# Side-chain swaps in a nanobody against plasmid maintenance system killer

Target, plasmid maintenance system killer: MIISTRGKLAAGAIQDRYGKRFPSDLIKRTRAMLSALDAAVVLEDLRFPPGNHLEALSGNRAGQHSVRLNGQWRICFIWTDQGPAEVEIIDYH

Starting nanobody, numbered sequentially rather than by an antibody scheme: QLQLVESGGGLVQAGGSMRLSCAASRNIIDYIVGWHRQAPGKQRELVAKIIGDRTAYADSVKGRFTISRDNTKNTVYLQMNSLKVEDTAVYYCAAKLVTGLRYYWGQGTQVTVSS

Predicted complex (target, then binder):
């Protein structure tokens, strides 16, 4: 279960609500990835399929992981025993 | 729409065991089902979840609690062993379609662990 979000994009998306500013071509992929985050038993579940590009982040985001929505956009999160926390949809060019 | 009903709660002494049941109003094979708990003055927390044959547990209950599922009875169980006073809470069953984001919740069952 996703236990918290960061930013308005993620807060809306977990309620299946997408504002006019949300990239419309990402809605289907975002819905699928959020469902997969909710369904993950262990962090390694998110490594498949390989197109997810599960990565541990560094620097200012050390302790977070990310998965790709496309070549530009990512979902970032902290993995906890309670579920994914601080889930954030960001432009990660 | 999915309805969930918890049962099996009550009073138990520390070190004891108890089994909770969550009966679903329909087939739950395509659902993630979990047990959550809320102690007085605390936020609701995940205890355990099951998806297919796979399970996950909160660190506070690992090795003591076991979640299981009987799809023929549309029921999920929580076996609680080596109970502690800190396990005292209202226990809720929750379920979500694997492909969805909406959670359905039961009414809860009280578990009280006395020393």
């Amino acid at each position: 279960m996703i236990i918290s979000t960061r930013g308005k994009l993620a807060a809306g998306a977990i309620q299946d609500r997408y504002g006019k500013r949300f990239p419309s071509d990402l809605i289907k992929r975002t819905r699928a990835m959020l469902s997969a985050l909710d369904a993950a038993v262990v962090l390694e579940d998110l490594r498949f399929p390989p197109g997810n590009h599960l990565e541990a982040l560094s620097g200012n985001r050390a302790g977070q992981h990310s998965v790709r929505l496309n070549g530009q956009w990512r979902i970032c999160f902290i993995w906890t025993d309670q579920g994914p926390a601080e889930v954030e949809i960001i432009d990660y060019h | 729409q999915l309805q969930l009903v918890e049962s099996g709660g009550g009073l138990v002494q520390a070190g004891g065991s108890m089994r909770l049941s969550c009966a679903a109003s329909r087939n739950i094979i395509d659902y993630i089902v979990g047990w959550h708990r809320q102690a007085p003055g605390k936020q609701r927390e995940l205890v355990a979840k099951i998806i297919g044959d796979r399970t996950a547990y909160a660190d506070s209950v690992k090795g003591r609690f076991t979640i299981s599922r009987d799809n023929t009875k549309n029921t999920v169980y929580l076996q609680m062993n080596s109970l502690k006073v800190e396990d005292t809470a209202v226990y809720y069953c929750a379920a979500k379609l694997v492909t969805g984001l909406r959670y359905y919740w039961g009414q809860g069952t009280q578990v009280t662990v006395s020393s």

All structures and effects on binding were computed predictions, not measurements.

## Step 1: Y31S

For this binder, Y31S was predicted to hinder binding. Neither tyrosine nor serine at this CDR1 position made a steady contact with the target, but binder T99 in CDR3 lost its backbone hydrogen bond to target S35. The aromatic ring may therefore have helped indirectly, by supporting the binding loops. The starting design remained the incumbent, the best design so far.

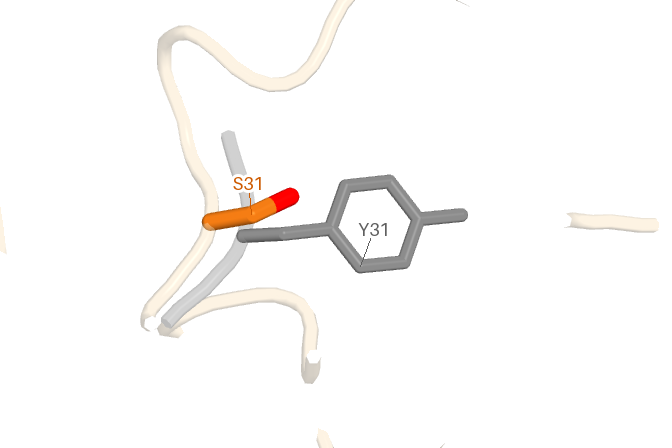
Close-up of Y31S, with the old side chain gray and the new one orange; target residues, blue when shown, were too distant to be drawn. In every panel, a dashed line is a polar contact in that particular model; the discussion ignores those that don't recur across predictions.

## Step 2: L97E

L97E left predicted affinity for the target about where it was. This CDR3 position had no lasting target contact as either leucine or glutamate, which may explain why a negative charge could replace a hydrophobic group with little effect. The swap was not kept.

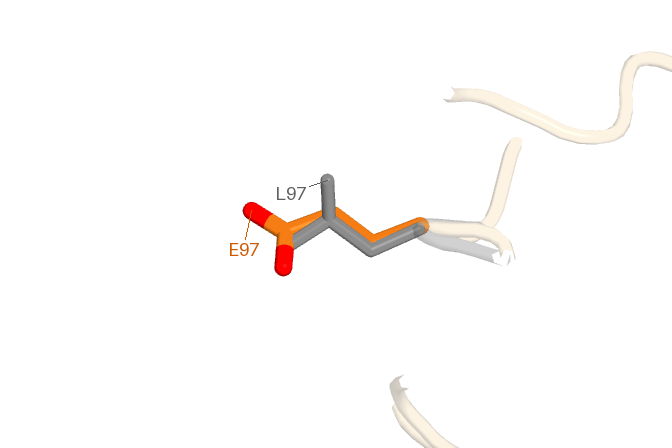
Close-up of L97E, with no target residue near enough to be drawn.

## Step 3: I51F

With I51F in place, the binder outperformed the incumbent in predicted binding. In CDR2, I51 had rested against target A39, whereas F51 only grazed target V41. Nearby, binder K49 and A56 gained packing against target V41 and binder R54 against target D45, although K49 lost its hydrogen bond to the backbone of target D38. The benefit seemed to come from a better fit of the surrounding residues rather than from the ring's own contact. I51F was carried forward.

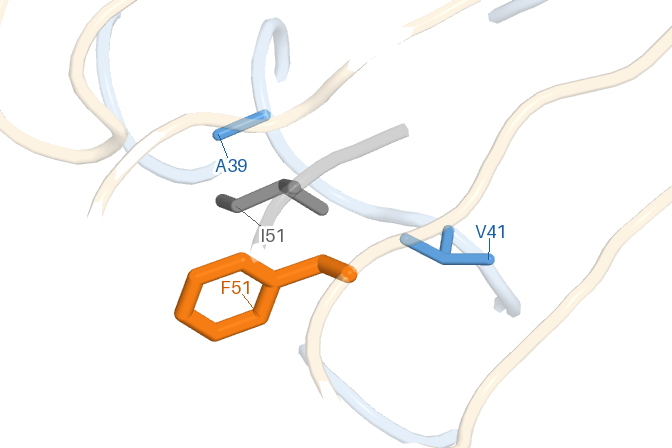
Close-up of I51F with target A39 and V41.

## Step 4: R54K

According to the prediction, R54K probably made no difference to binding. Lysine preserved this CDR2 residue's salt bridge with target D45 and its packing against target V41. It gave up arginine's packing against D45, while binder L101 gained a contact with target D38. Either long, positively charged side chain appeared to serve, and the incumbent kept R54.

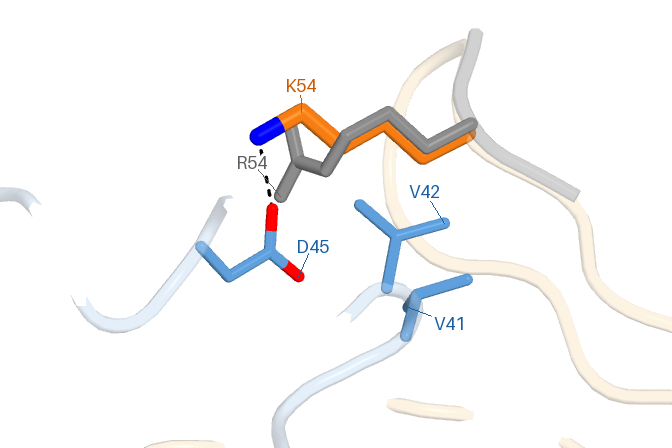
Close-up of R54K with target V41, V42 and D45.

## Step 5: Y103L

In this binder, Y103L was predicted to hinder binding severely. Y103 in CDR3 had lain against target M1 and D38 and formed a hydrogen bond with D38. The leucine variant could not be placed reliably on the target, so its contacts were unknown. Leucine lacks both the flat ring and the hydroxyl, and either loss could have mattered. Y103 was retained.

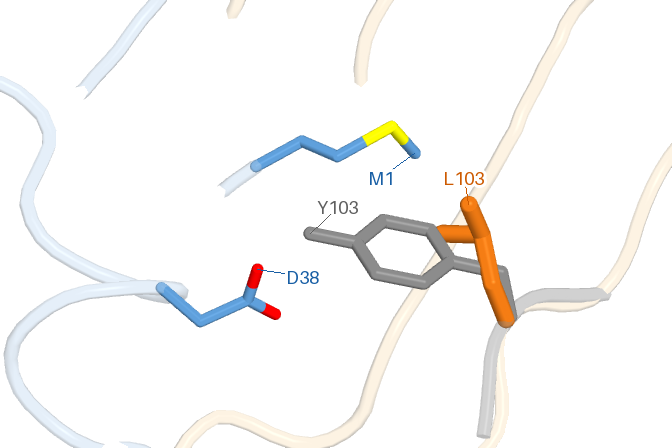
Y103L laid onto the earlier design's pose, with target M1 and D38.

## Step 6: R54W

R54W greatly weakened predicted affinity for the target. Arginine had touched target V41 and D45 and paired with the negative charge of D45; with tryptophan, no dependable binding arrangement emerged. A bulky, neutral ring cannot form that salt bridge and may also have fitted poorly where a flexible chain had been. The swap was discarded.

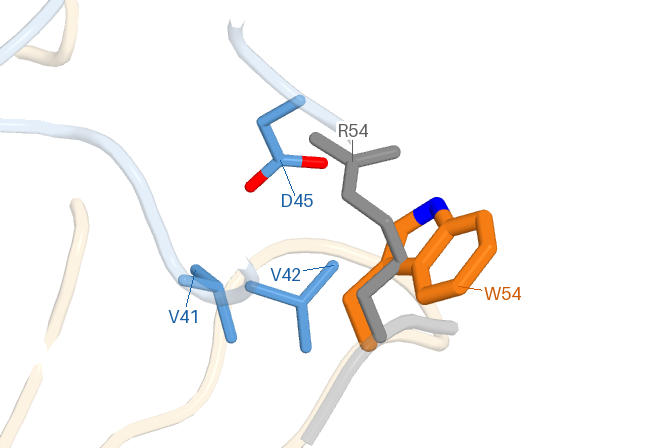
Close-up of R54W with target V41, V42 and D45.

## Step 7: A56I

With A56I in place, the binder fell far below the incumbent in modelled binding. A56 in CDR2 had sat against V41 in a target loop, and the position of the variant on the target was uncertain. Isoleucine is chemically compatible with valine, so crowding was the likelier cause: a space that suited a methyl group may not have held a branched chain. A56 stayed.

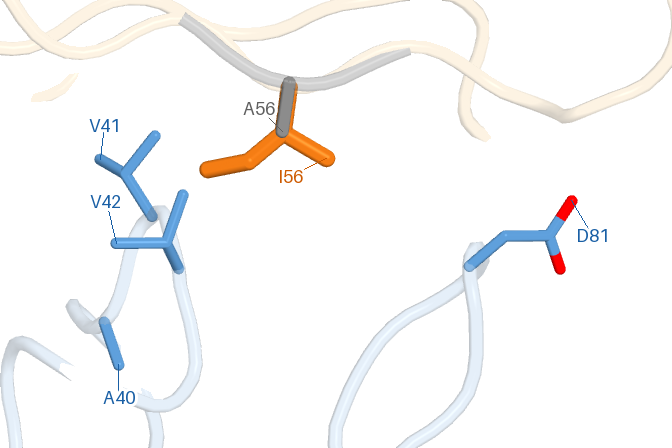
A56I laid onto the earlier design's pose, with target A40, V41, V42 and D81.

## Step 8: Y57F

Y57F probably had no effect on binding, as modelled. This CDR2 residue made only glancing contact with target D81 before and after the swap, suggesting that the tyrosine hydroxyl contributed little at the interface. The incumbent was unchanged.

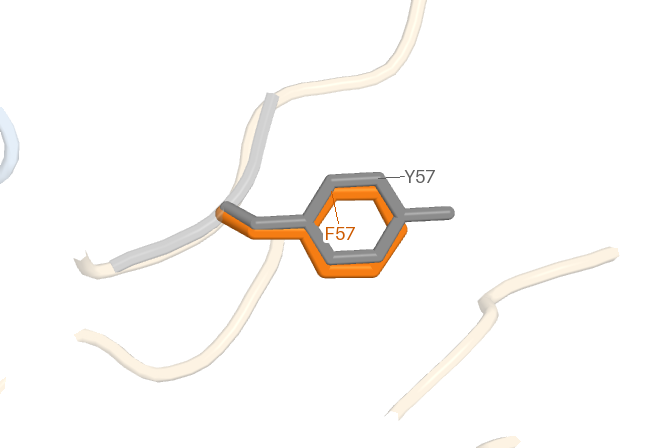
Close-up of Y57F, with no target residue near enough to be drawn.

## Step 9: R54F

For this binder, R54F was computed to be a large setback to binding. As with tryptophan, the complex could not be modelled with confidence. Both neutral aromatics had now fared badly where lysine was tolerated, which pointed to a need for a flexible, positive side chain opposite target D45. R54 was again retained.

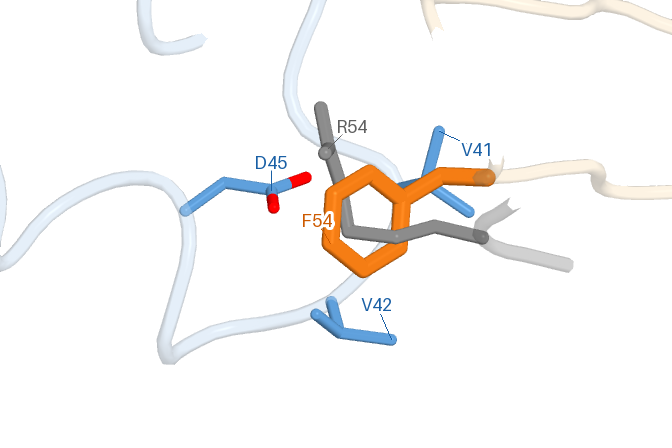
Close-up of R54F with target V41, V42 and D45.

## Step 10: G100H

G100H left expected affinity essentially as it was. G100 in CDR3 had made a backbone hydrogen bond to target S35, whereas histidine merely brushed target S35 and D38. Binder L101 traded its packing against target S35 for target I14 and D38, and binder K96 no longer packed against target A39. The gains and losses may have cancelled, and the swap was not adopted.

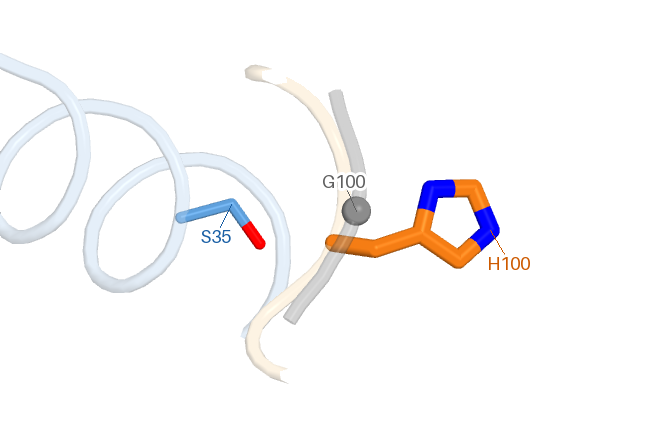
Close-up of G100H with target S35.

## Step 11: L101G

Carrying L101G, the binder was predicted to underperform the incumbent by a wide margin. L101 in CDR3 had leaned on S35 in a target helix, and the glycine variant had no well-defined placement. Removing the side chain presumably left that surface uncovered, and glycine may also have loosened the loop. The incumbent stood.

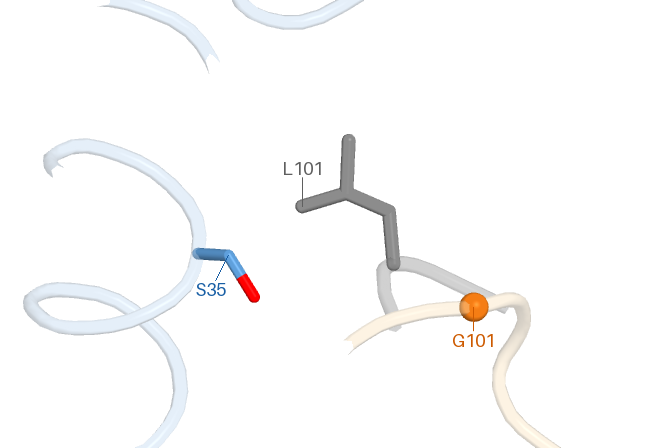
L101G laid onto the earlier design's pose, with target S35.

## Step 12: I32F

By the prediction, I32F probably impaired binding. I32 in CDR1 had contacted target A39, and phenylalanine reached both A39 and target V41. The wider contact brought no benefit, possibly because the ring was too large for the binder to seat well against this patch. The swap was rejected.

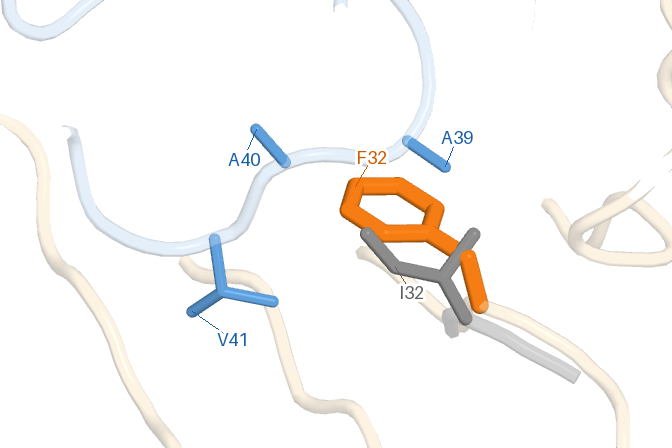
Close-up of I32F with target A39, A40 and V41.

## Step 13: I32V

For this binder, I32V was predicted to help binding. Valine packed against target A39 just as isoleucine had, so the contacts did not explain the gain. One possibility, consistent with I32F, was that a slightly smaller hydrophobic side chain fitted the space more comfortably. I32V joined I51F in the incumbent.

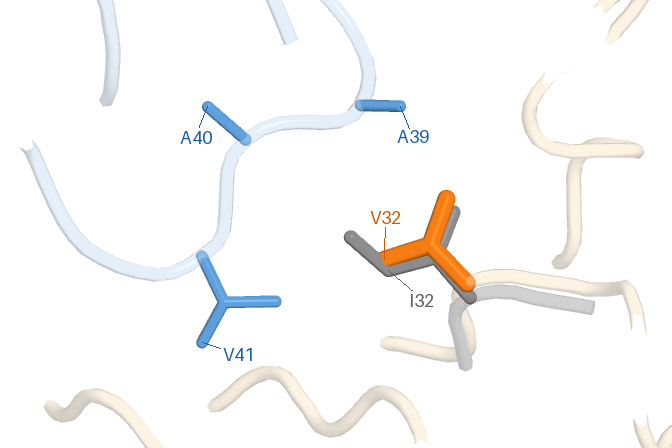
Close-up of I32V with target A39, A40 and V41.

## Step 14: L101F

L101F improved computed affinity for the target. Phenylalanine kept leucine's contact with target S35 and added packing against the hydrophobic target L34. Taken with L101G, this suggested that the target helix favored a large nonpolar side chain able to cover more of its surface. The incumbent became I32V+I51F+L101F.

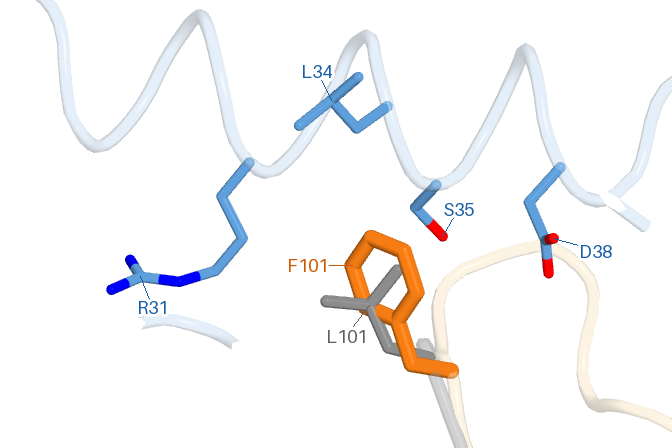
Close-up of L101F with target R31, L34, S35 and D38.

## Step 15: V32I

With V32I in place, the binder trailed the incumbent in predicted binding. Valine had touched only target A39, while the restored isoleucine also reached target V41, as phenylalanine had in step 12. The preference for valine thus held with binder F101 present, again consistent with limited room at this position. V32 was kept.

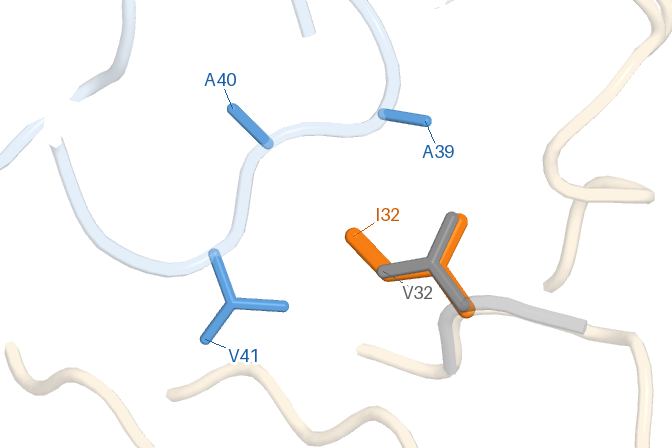
Close-up of V32I with target A39, A40 and V41.

## Step 16: K96I

As modelled, K96I probably impaired binding greatly. K96 in CDR3 had formed a salt bridge with target D38 and a hydrogen bond to the backbone of target S35. Isoleucine retained only the packing against target D38 and A39.

Elsewhere, binder V98 lost its backbone hydrogen bond to target S35 and its contact with target A39. Binder Y103 exchanged its hydrogen bond to target D38 for bonds to the backbones of target M1 and D38, and binder V32 gained contact with target V41. These additions apparently could not replace the charge pair and the polar network around it. K96 stayed.

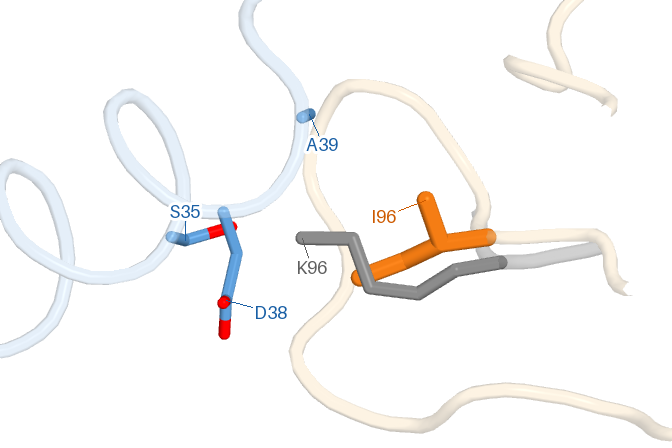
Close-up of K96I with target S35, D38 and A39.

## Step 17: A58N

In this binder, A58N was predicted to hinder binding. Alanine and asparagine at this CDR2 position both made only marginal contact with target D81 and Q82, so the contacts offered no explanation for the cost of the larger, polar side chain. The swap was not carried forward.

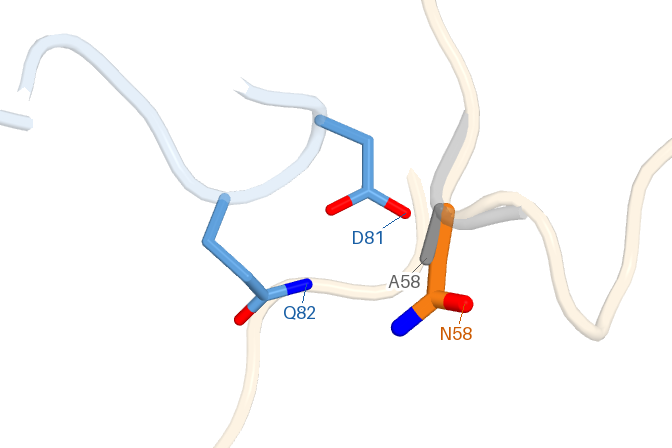
Close-up of A58N with target D81 and Q82.

## The resulting design

The best design overall was I32V+I51F+L101F. Its predicted binding was far better than that of the starting nanobody, and its interface was modelled with confidence.

Final sequence: QLQLVESGGGLVQAGGSMRLSCAASRNIIDYVVGWHRQAPGKQRELVAKIFGDRTAYADSVKGRFTISRDNTKNTVYLQMNSLKVEDTAVYYCAAKLVTGFRYYWGQGTQVTVSS

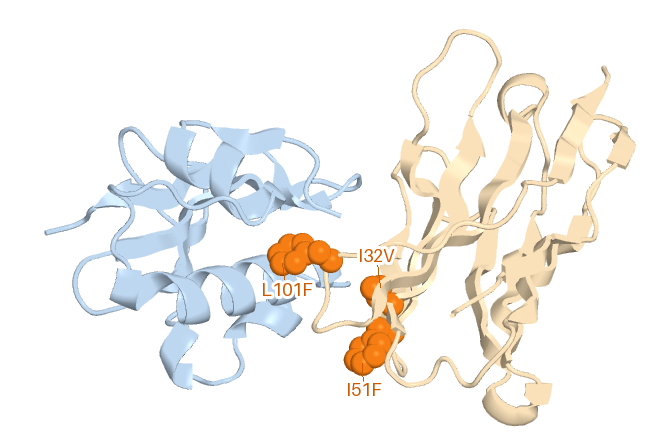
The whole final complex, with the target pale blue, the binder pale orange and the side chains changed by I32V+I51F+L101F as orange spheres.

## What this target wants from a binder

The predictions favored positive side chains opposite two acidic target residues: lysine at binder position 96 for D38, and arginine or lysine at position 54 for D45. Every hydrophobic replacement tried at these positions carried a large predicted cost.

Along the target helix, they favored aromatic side chains in CDR3, with phenylalanine at binder position 101 covering target L34 and S35, and tyrosine at 103 meeting target D38 and the terminal M1. Around target A39 and V41, they preferred small nonpolar residues in direct contact, valine at binder position 32 and alanine at 56. Phenylalanine at binder position 51 appeared to help through its neighbors.

Other contacts completed the modelled interface. Binder V98, T99 and G100 made backbone hydrogen bonds to target S35, framework residues H36 and W105 lay against target M1, and binder L46, K49 and D59 engaged target Q82, A40 and D81, respectively. Of these binder residues only G100 was varied, with little effect.

The predictions argued against adding bulk at binder positions 32 and 56, removing the charge at 54 or 96, stripping the side chain from 101, and replacing Y103 with leucine. They also disfavored Y31S and A58N, so a position with little or no target contact was not necessarily free to change.